# Shaping a helical minibinder against a Nocardia DUF3168 protein

The target, a DUF3168 domain-containing protein from Nocardia: MPRYPNVHEVLIALLSPIASTVKARRPAQPLPYNVVRRIGGNEDGITDRPVVRVDTYAATDERAEQLKEACRQRITESGGTLVGTILIDFAHEVSGGMDALASEPSDHRQSAVYQMSFRAS

The starting minibinder, 71 residues long: NNFSYSSLKKKYSRRRKLRQAYEELRRAKKNYRKRFRRLKKEGNLEELELIREYFRSYIRDFKKRLRLILQ

Modelled complex:
């Protein structure tokens, strides 16, 4: 039975140099931070192809966009690299960021969707 | 058989899966070549051989995927 990497663990490790990265938004989470969630994707017995959403929160729109762009570059350039012992076969942006106001006026959010690819170990 | 709707849907699905598999191979080749060139330039021979082995295993897995699609 194939075992695939946990994409949340990969993204937390990959994005932590940019900002705090977590799987779920917590009350009073200090800005800035990323929230990563697997929102889809499938596996075919050889390869898992998770579709993931990365939400970046910051104190200003400009800062959120800067951090989102840094995350985008780091994710899209991660193909063929190792994160710990996990090889990323490819990673690409599925949907560009959609600006959405956070539920609080002081919190600005930038979202983007990526697809990554991992083979079983 | 001949022209049943289910037979046509199966052929259409297989063509789509093949197209996706080859597109992914193209992306993986690009990424592995980029990494290979960087590691060679940096003289990191240990990781170079590791990436080379990962690419070989990708090709083996790609062949398995083709067999699954074409069965």
């Amino acid at each position: 039975m194939p075992r695939y990497p946990n994409v949340h663990e990969v993204l937390i490790a990959l994005l932590s140099p940019i900002a705090s990265t977590v799987k779920a938004r917590r009350p009073a989470q200090p800005l800035p931070y990323n929230v990563v969630r697997r929102i889809g994707g499938n596996e075919d017995g050889i390869t898992d192809r998770p579709v993931v959403r990365v939400d970046t929160y910051a104190a200003t729109d400009e800062r959120a966009e800067q951090l989102k762009e840094a995350c985008r570059q780091r994710i899209t350039e991660s193909g063929g690299t190792l994160v710990g012992t996990i090889l990323i076969d490819f990673a690409h942006e599925v949907s560009g960021g959609m600006d959405a106001l956070a539920s609080e006026p002081s919190d600005h959010r930038q979202s983007a969707v990526y697809q990554m690819s991992f083979r079983a170990s | 058989n001949n022209f049943s709707y289910s037979s046509l849907k199966k052929k259409y699905s297989r063509r789509r899966k093949l197209r996706q598999a080859y597109e992914e191979l193209r992306r993986a080749k690009k990424n592995y070549r980029k990494r290979f060139r960087r590691l060679k330039k940096e003289g990191n021979l240990e990781e170079l051989e590791l990436i080379r082995e990962y690419f070989r295993s990708y090709i083996r897995d790609f062949k398995k995927r083709l067999r699954l699609i074409l069965q």

The target's site combines strands and loops. Gly79 and Gly80 sit near the nonpolar Leu82 and Leu87, a strand presents Asp89, Phe90 and His92, and loops supply Asp44, Ile46, Arg49 and Arg119. The binder lays two helices across this surface.

Nothing here has been tested in an assay: all structures and effects on binding are computed predictions. Each variant is made from, and compared with, the best design so far, called the parent sequence. Mutations always refer to the binder.

## Around the target's Asp89 and Arg119

Q: What does p.Asn31Ser + p.Lys34Asn + p.Tyr58Asp + p.Lys64Val do?

A: The variant scores below the parent sequence, and no reliable pose emerges. In the parent, binder Asn31 hydrogen-bonds to the backbone of target Asp89, and binder Tyr58 rests against target Asp89 and Arg119. Replacing that ring with aspartate may set two negative charges side by side, though the blame cannot be assigned among four mutations.

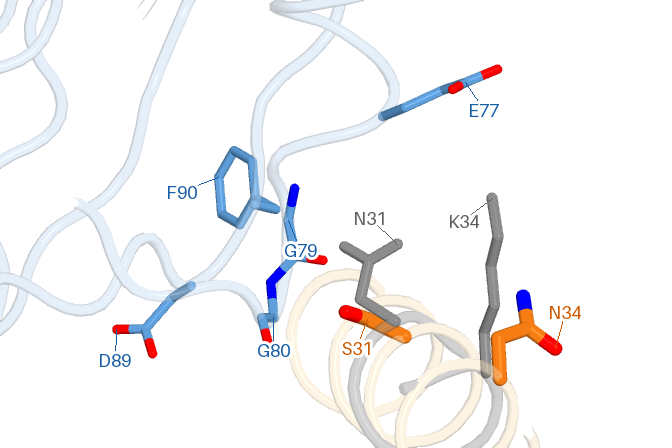
The mutations p.Asn31Ser + p.Lys34Asn are overlaid on the parent's pose near target Glu77 and Asp89, with old side chains gray, new ones orange and target residues blue. Throughout, dashed lines are the polar contacts of just the one model drawn; only those that persist from model to model count as bonds in the text.

Q: How does p.Glu24Phe + p.Tyr58Arg fare?

A: It is predicted to diminish binding, and the binder's placement becomes uncertain. Phenylalanine cannot keep the salt bridge between binder Glu24 and target Arg49, while the new arginine could be repelled by target Arg119. Either might account for the result.

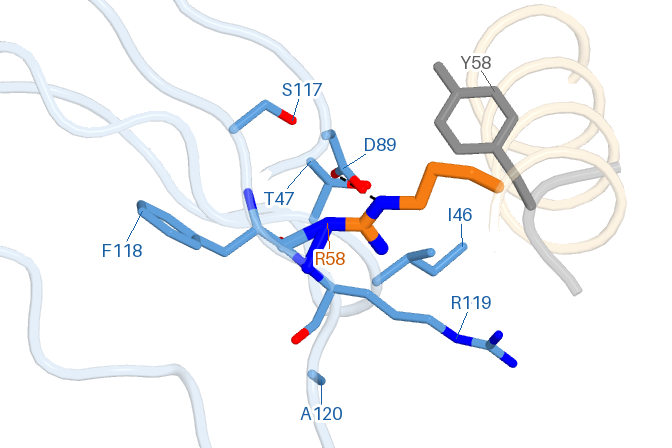
The mutation p.Tyr58Arg is shown with target Ile46, Asp89 and Arg119.

Q: What follows from p.Asp61Glu + p.Arg65Ser?

A: The modelled interface deteriorates, again without a dependable pose. The parent has salt bridges from binder Asp61 to target Arg119 and from binder Arg65 to target Asp44. Glutamate keeps the acid's charge but lengthens its reach, and serine is short and neutral, so both pairings may suffer.

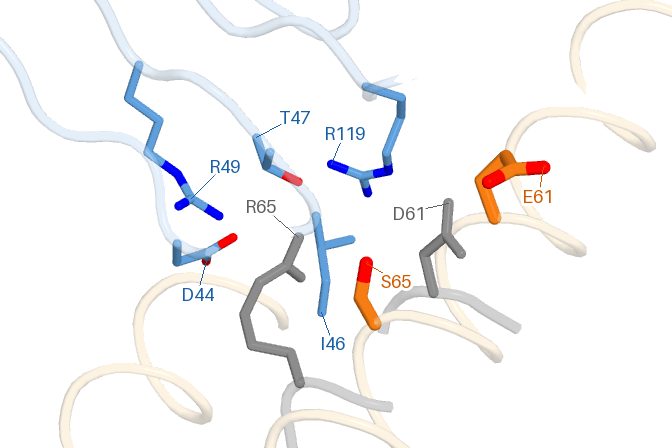
Target Asp44, Arg49 and Arg119 surround p.Asp61Glu + p.Arg65Ser.

## Over the target's Gly79 and Gly80

Q: What is the effect of p.Ala28Val + p.Asn31Ala?

A: The modelled interface improves greatly, and this becomes the parent sequence. Binder Ala28 only grazes target Asp89, whereas valine packs against both Asp89 and Phe90. Binder Ala31 gives up the asparagine's hydrogen bond but stays on target Gly79, and binder Tyr32 gains packing on target Gly80 and Asp89. A snugger nonpolar fit plausibly outweighs the lost bond, though neither mutation is tested alone.

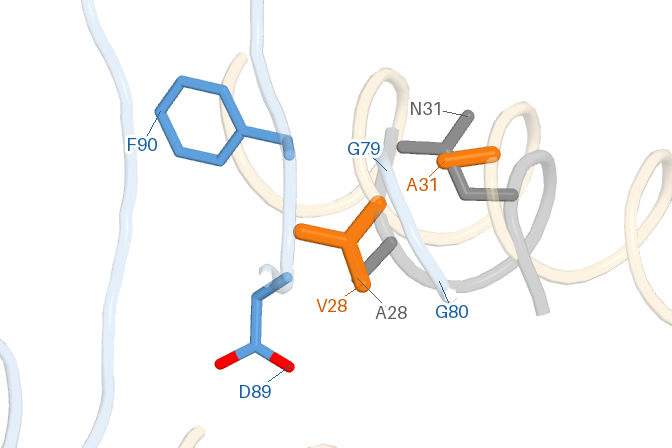
The pair p.Ala28Val + p.Asn31Ala faces target Gly79, Gly80, Asp89 and Phe90.

Q: What happens with p.Arg35Ser?

A: It is predicted to boost binding substantially and is carried forward. The long arginine lies against target Thr81, while serine sits on target Gly80 and hydrogen-bonds to its backbone. Binder Leu50 also gains contact with target Leu82, although binder Arg27 leaves target Phe90. Glycine leaves the backbone accessible, which probably suits a short polar side chain.

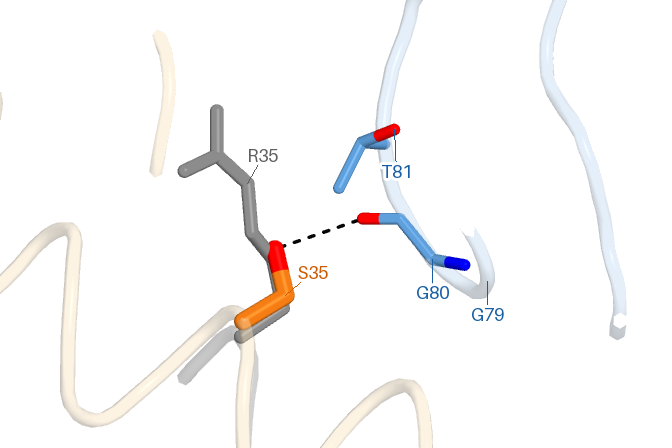
The mutation p.Arg35Ser appears beside target Gly79, Gly80 and Thr81.

## The target's charged loops and His92 edge

Q: How does the charge reversal p.Arg65Glu turn out?

A: It scores far below the parent sequence. Binder Arg65, on helix 2, sits near the similarly charged target Arg49. Glutamate turns that encounter into a salt bridge but brings its own negative charge close to target Asp44. The new repulsion seems to outweigh the new attraction, a reason to check every charged neighbor before reversing a charge.

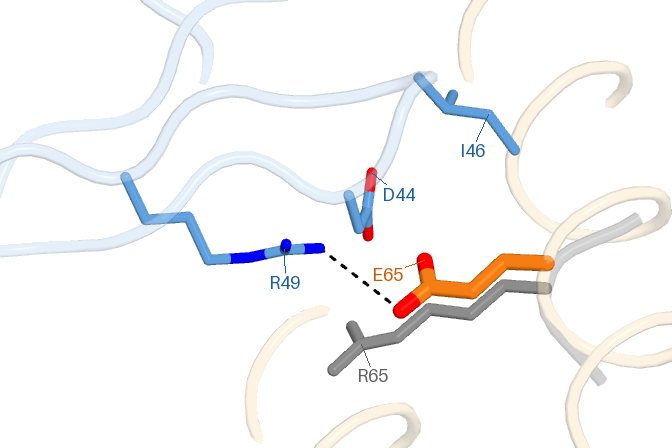
Target Asp44, Ile46 and Arg49 are drawn around p.Arg65Glu.

Q: What comes of p.Arg27Leu + p.Ala31Tyr?

A: The modelled interface deteriorates. Binder position 27 shifts its contact from target His92 to Phe90. The new tyrosine hydrogen-bonds to the backbone of target Thr76 and Ala91 and touches Gly79 and Phe90, yet binder Ser35 stops packing on target Gly80. The bulky ring may disturb the fit over the glycines, or losing the arginine may be the cost.

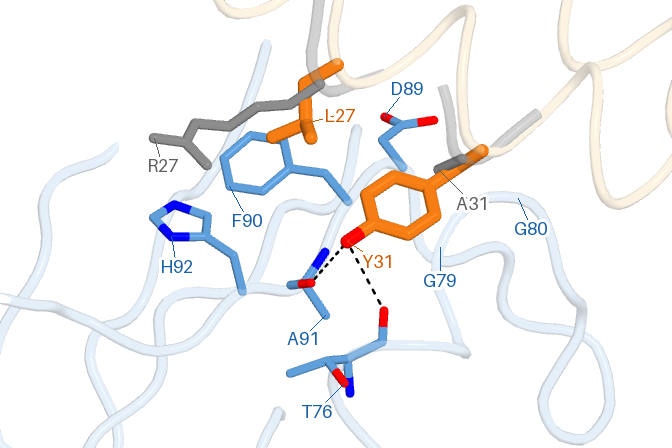
The pair p.Arg27Leu + p.Ala31Tyr is shown with target Thr76, Gly79, Phe90 and His92.

Q: Where does p.Arg27Tyr + p.Tyr54Ala + p.Ser57Gln + p.Asp61Asn land?

A: It scores below the parent sequence. Binder position 27 still touches target His92, while Ala54 keeps target Leu87 but loses Leu82. Target Arg119 loses its hydrogen bonds with binder Ser57, its salt bridge with Asp61 and its packing with Tyr58. A new hydrogen bond from binder Tyr32 apparently fails to make up for this looser hold on the arginine.

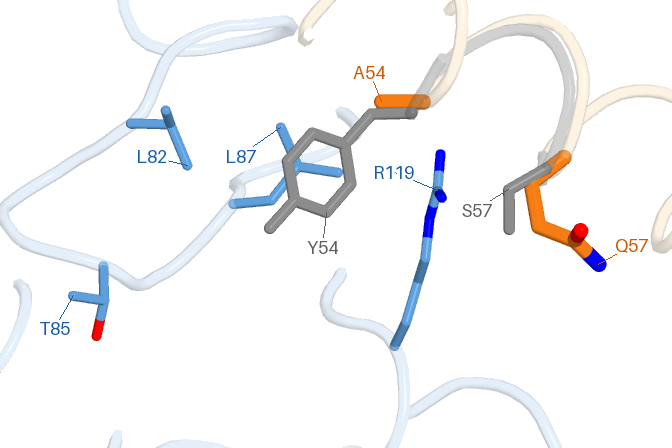
Target Leu82, Leu87 and Arg119 accompany p.Tyr54Ala + p.Ser57Gln.

Q: And what about p.Arg27Tyr + p.Tyr54Gly?

A: Predicted binding is about the same, so the parent stays. Binder Tyr27 has no lasting target contact here. Binder Gly54 gives up packing on target Leu82 and Leu87 but keeps the backbone hydrogen bond to Arg119. Meanwhile, binder Ile51 reaches target Gly80 and Thr81, as binder Ser35 loses its packing on Gly80. These changes may roughly cancel, suggesting that the ring at position 54 is dispensable.

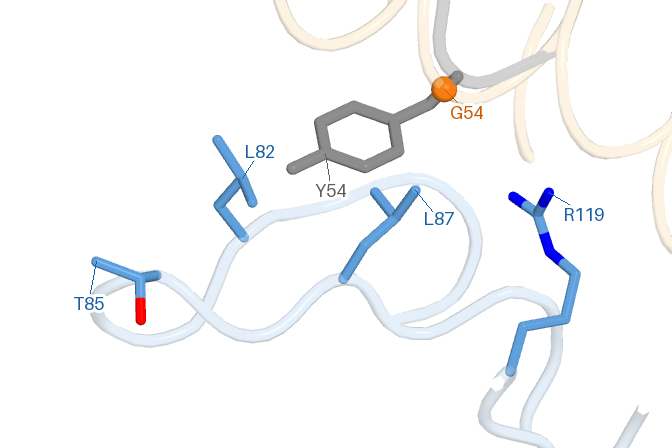
The mutation p.Tyr54Gly is drawn with target Leu82, Thr85, Leu87 and Arg119.

Q: What does p.Glu24His + p.Arg27Lys + p.Tyr54Arg + p.Lys64Ile bring?

A: The modelled interface deteriorates sharply. Binder Lys27 and Ile64 keep their predecessors' partners, but His24 offers target Arg49 a hydrogen bond in place of a salt bridge. Binder Arg54 puts positive charge beside target Arg119, which loses its bond to the binder's Ser57 backbone and its packing with Asp61. A poorer charge match with both target arginines is a likely explanation.

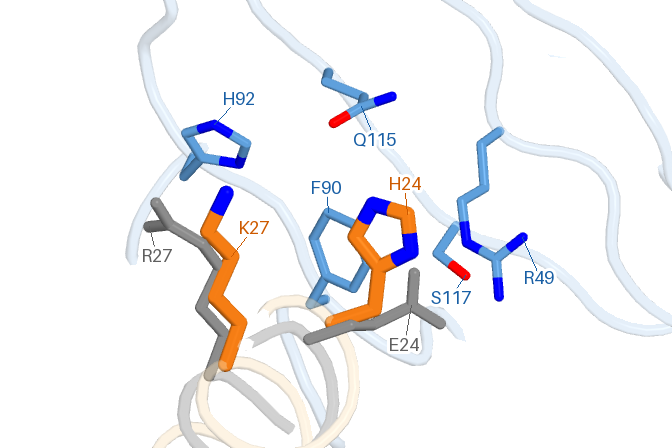
The pair p.Glu24His + p.Arg27Lys lies near target Arg49, Phe90 and His92.

Q: How does p.Glu24Leu + p.Arg38Asn + p.Leu50Met + p.Arg65Pro compare?

A: It is predicted to diminish binding severely, and the binder cannot be placed with confidence. Leucine removes the charge that pairs binder position 24 with target Arg49. Proline, lacking a backbone amide hydrogen, may also distort helix 2. The changes near target Thr81 and Leu82 cannot be judged separately.

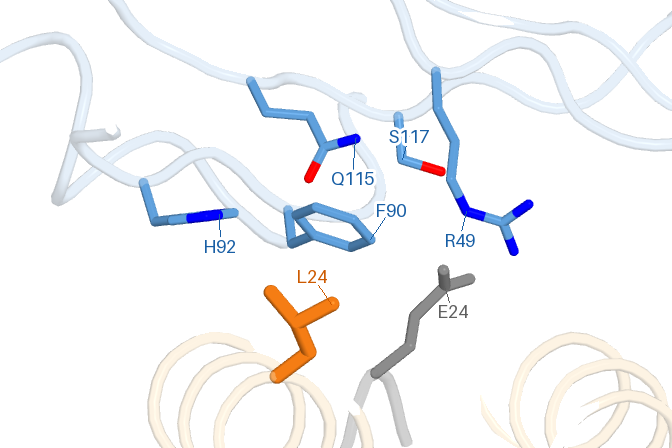
Target Arg49, Phe90 and His92 frame p.Glu24Leu.

## From the target's Glu77 across to its Phe90

Q: What does p.Lys34Ile do on its own?

A: The variant scores about level with the parent sequence and is not kept. Binder Lys34 only brushes target Glu77, and isoleucine finds no steady partner, so there seems to be little interaction to lose.

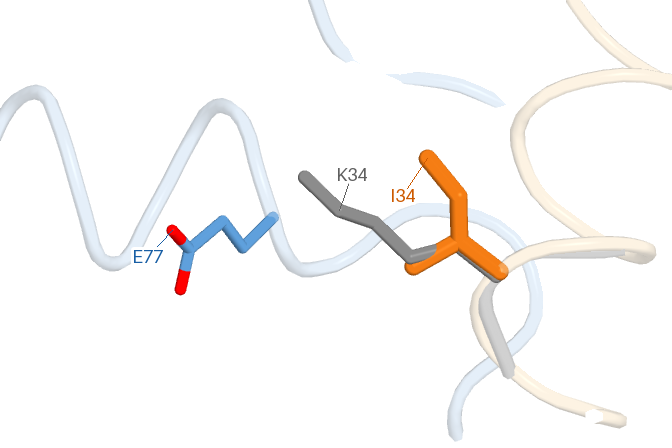
The mutation p.Lys34Ile is shown with target Glu77.

Q: What results from p.Glu23Ser + p.Val28Ala + p.Lys34Arg + p.Tyr54Gly?

A: The modelled interface improves, and all four mutations enter the parent sequence. Binder Arg34 reaches further than lysine, packing on target Glu77 and hydrogen-bonding to the Thr76 backbone. Binder Gly54 again sheds the leucine contacts while keeping its backbone bond, and binder Ile51 gains target Gly80.

Restoring alanine at binder position 28 loosens its contact with target Asp89 and Phe90, but binder Arg27 and Ala31 now touch Phe90. Binder position 23 has no steady contact before or after. The new arginine is a plausible contributor, though nothing isolates it, and the valine is evidently not essential in this setting.

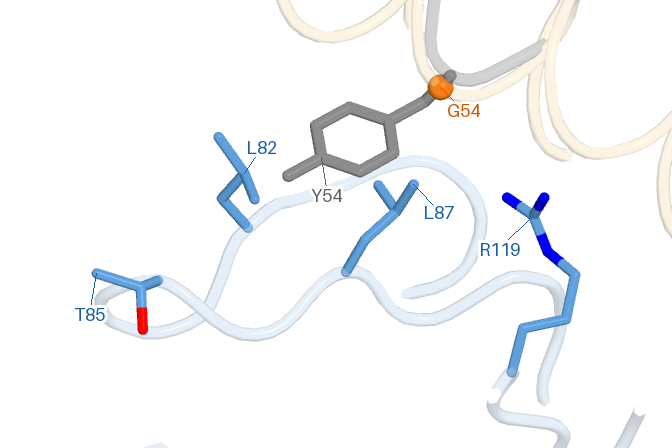
Target Leu82, Leu87 and Arg119 are shown around p.Tyr54Gly.

Q: How does p.Tyr58Phe affect the design?

A: Predicted binding is essentially unchanged, and tyrosine stays. Phenylalanine lies against target Asp89 and Arg119 just as tyrosine does, while binder Arg65 gains a hydrogen bond to target Thr47. The ring appears to matter more than its hydroxyl, consistent with the poorer variants that carry charged residues here.

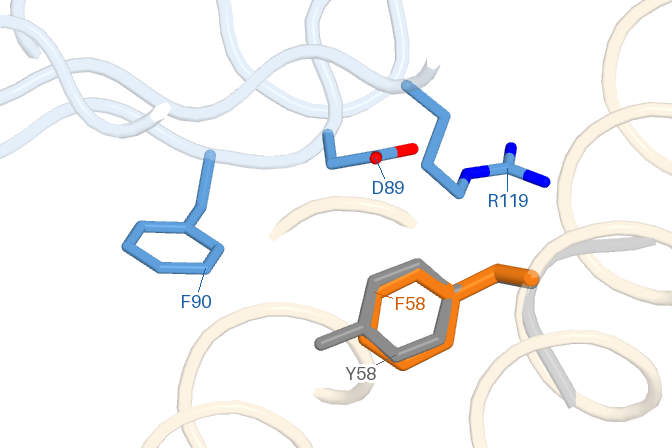
The mutation p.Tyr58Phe sits beside target Asp89, Phe90 and Arg119.

Q: What is the outcome of p.Arg27Glu?

A: It is predicted to diminish binding. Binder Arg27 spans target Phe90 and His92, whereas the shorter glutamate reaches only Phe90. Arginine's long chain and flat, positive tip suit aromatic neighbors, so the loss could reflect reach, charge or both.

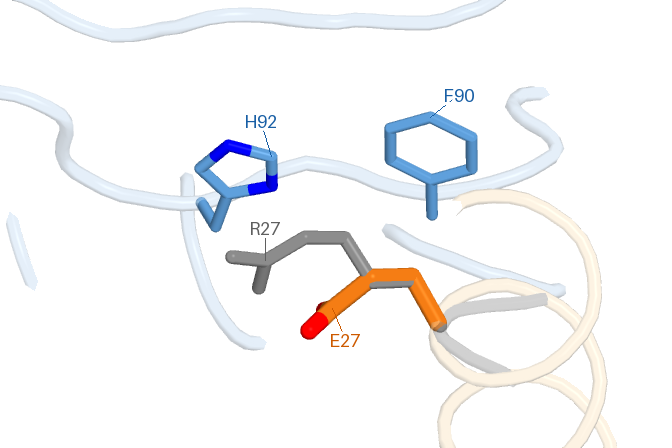
Target Phe90 and His92 are drawn with p.Arg27Glu.

## Around the target's Leu82 and Leu87

Q: How does p.Ile51Leu + p.Lys64Leu perform?

A: It scores far below the parent sequence, with no trustworthy pose. In the parent, binder Ile51 fits against target Gly80, Thr81 and Leu82, and binder Lys64 lies on target Ile46. Leucine branches at a different carbon from isoleucine and might fit poorly, but the lysine may matter too, since every variant replacing it scores below its parent.

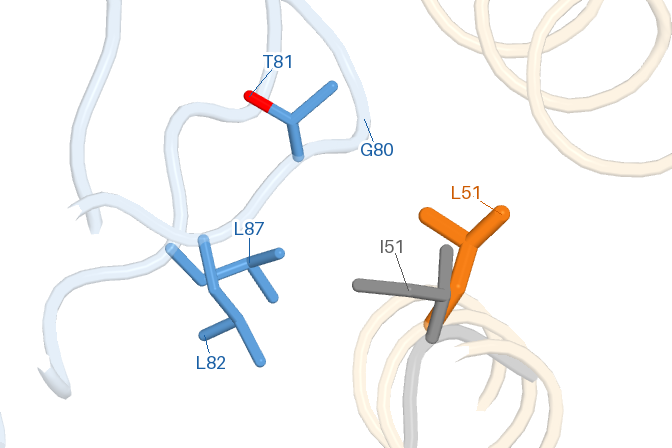
The mutation p.Ile51Leu is overlaid on the parent's pose near target Gly80, Thr81, Leu82 and Leu87.

Q: What changes with p.Leu50Val?

A: The modelled interface holds about steady, and the parent is retained. Binder Leu50 packs against target Leu82, which the shorter valine hardly reaches. This contact appears to contribute little.

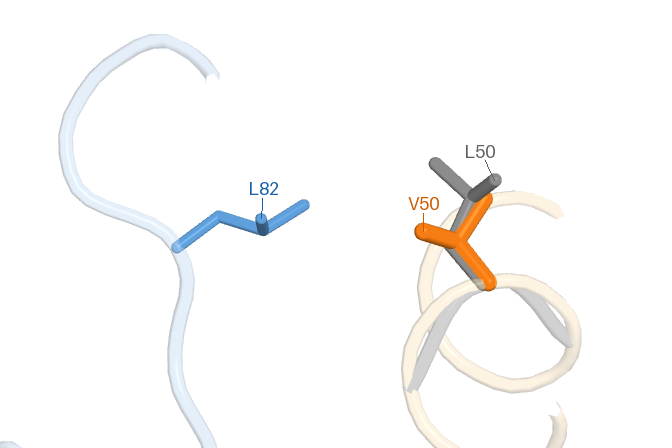
The mutation p.Leu50Val appears next to target Leu82.

Q: What does p.Tyr32Arg do?

A: The modelled interface deteriorates. Binder Tyr32 covers target Gly80, Leu87 and Asp89 and hydrogen-bonds to Asp89. Arginine could in principle pair with that acid, but it merely skims Gly80, and binder Ser57 loses its backbone bond to target Arg119. The rigid ring probably fills this space in a way a flexible chain does not.

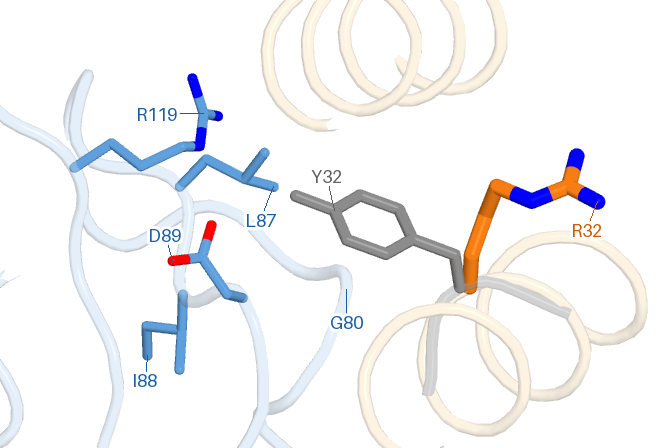
Target Gly80, Leu87, Asp89 and Arg119 surround p.Tyr32Arg.

## The whole interface

The best design overall carries p.Glu23Ser + p.Asn31Ala + p.Lys34Arg + p.Arg35Ser + p.Tyr54Gly, with position 28 back at its original alanine. It scores far above the starting design, and its interface is predicted with confidence.

Its sequence: NNFSYSSLKKKYSRRRKLRQAYSELRRAKKAYRRSFRRLKKEGNLEELELIREGFRSYIRDFKKRLRLILQ

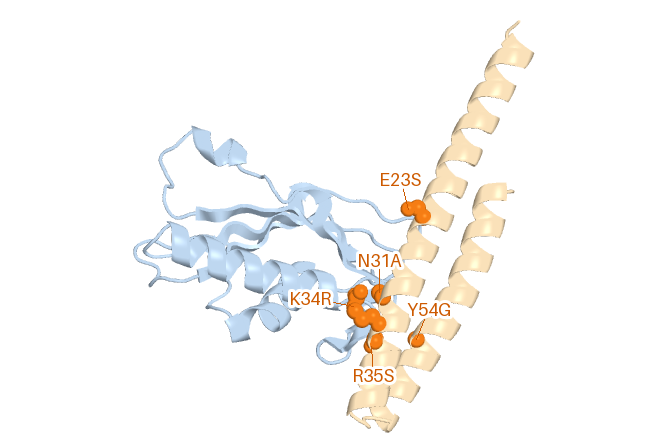
The whole final complex shows the target in pale blue and the binder in pale orange, with side chains that differ from the start as orange spheres.

On binder helix 1, the predictions favor small residues over the target's glycines: serine at 35, the only gain traced to a single mutation, and alanine at 31. Tyrosine suits position 32, and arginine at 27 spans target Phe90 and His92. An acid at 24 facing target Arg49 and an arginine at 34 reaching target Thr76 and Glu77 also look useful, though that evidence comes from combined mutations.

On binder helix 2, the predictions favor surrounding target Arg119 with the backbone of position 54, serine at 57, an aromatic ring at 58 and aspartate at 61. Position 54 needs no side chain, and 50 tolerates valine. Binder Ile51 and Lys64 are safest kept, although their separate roles are unresolved.

The predictions argue most directly against glutamate at binder positions 27 or 65 and arginine at 32. More tentatively, they discourage bulk at 31, positive charge at 54, either charge at 58 and proline within helix 2.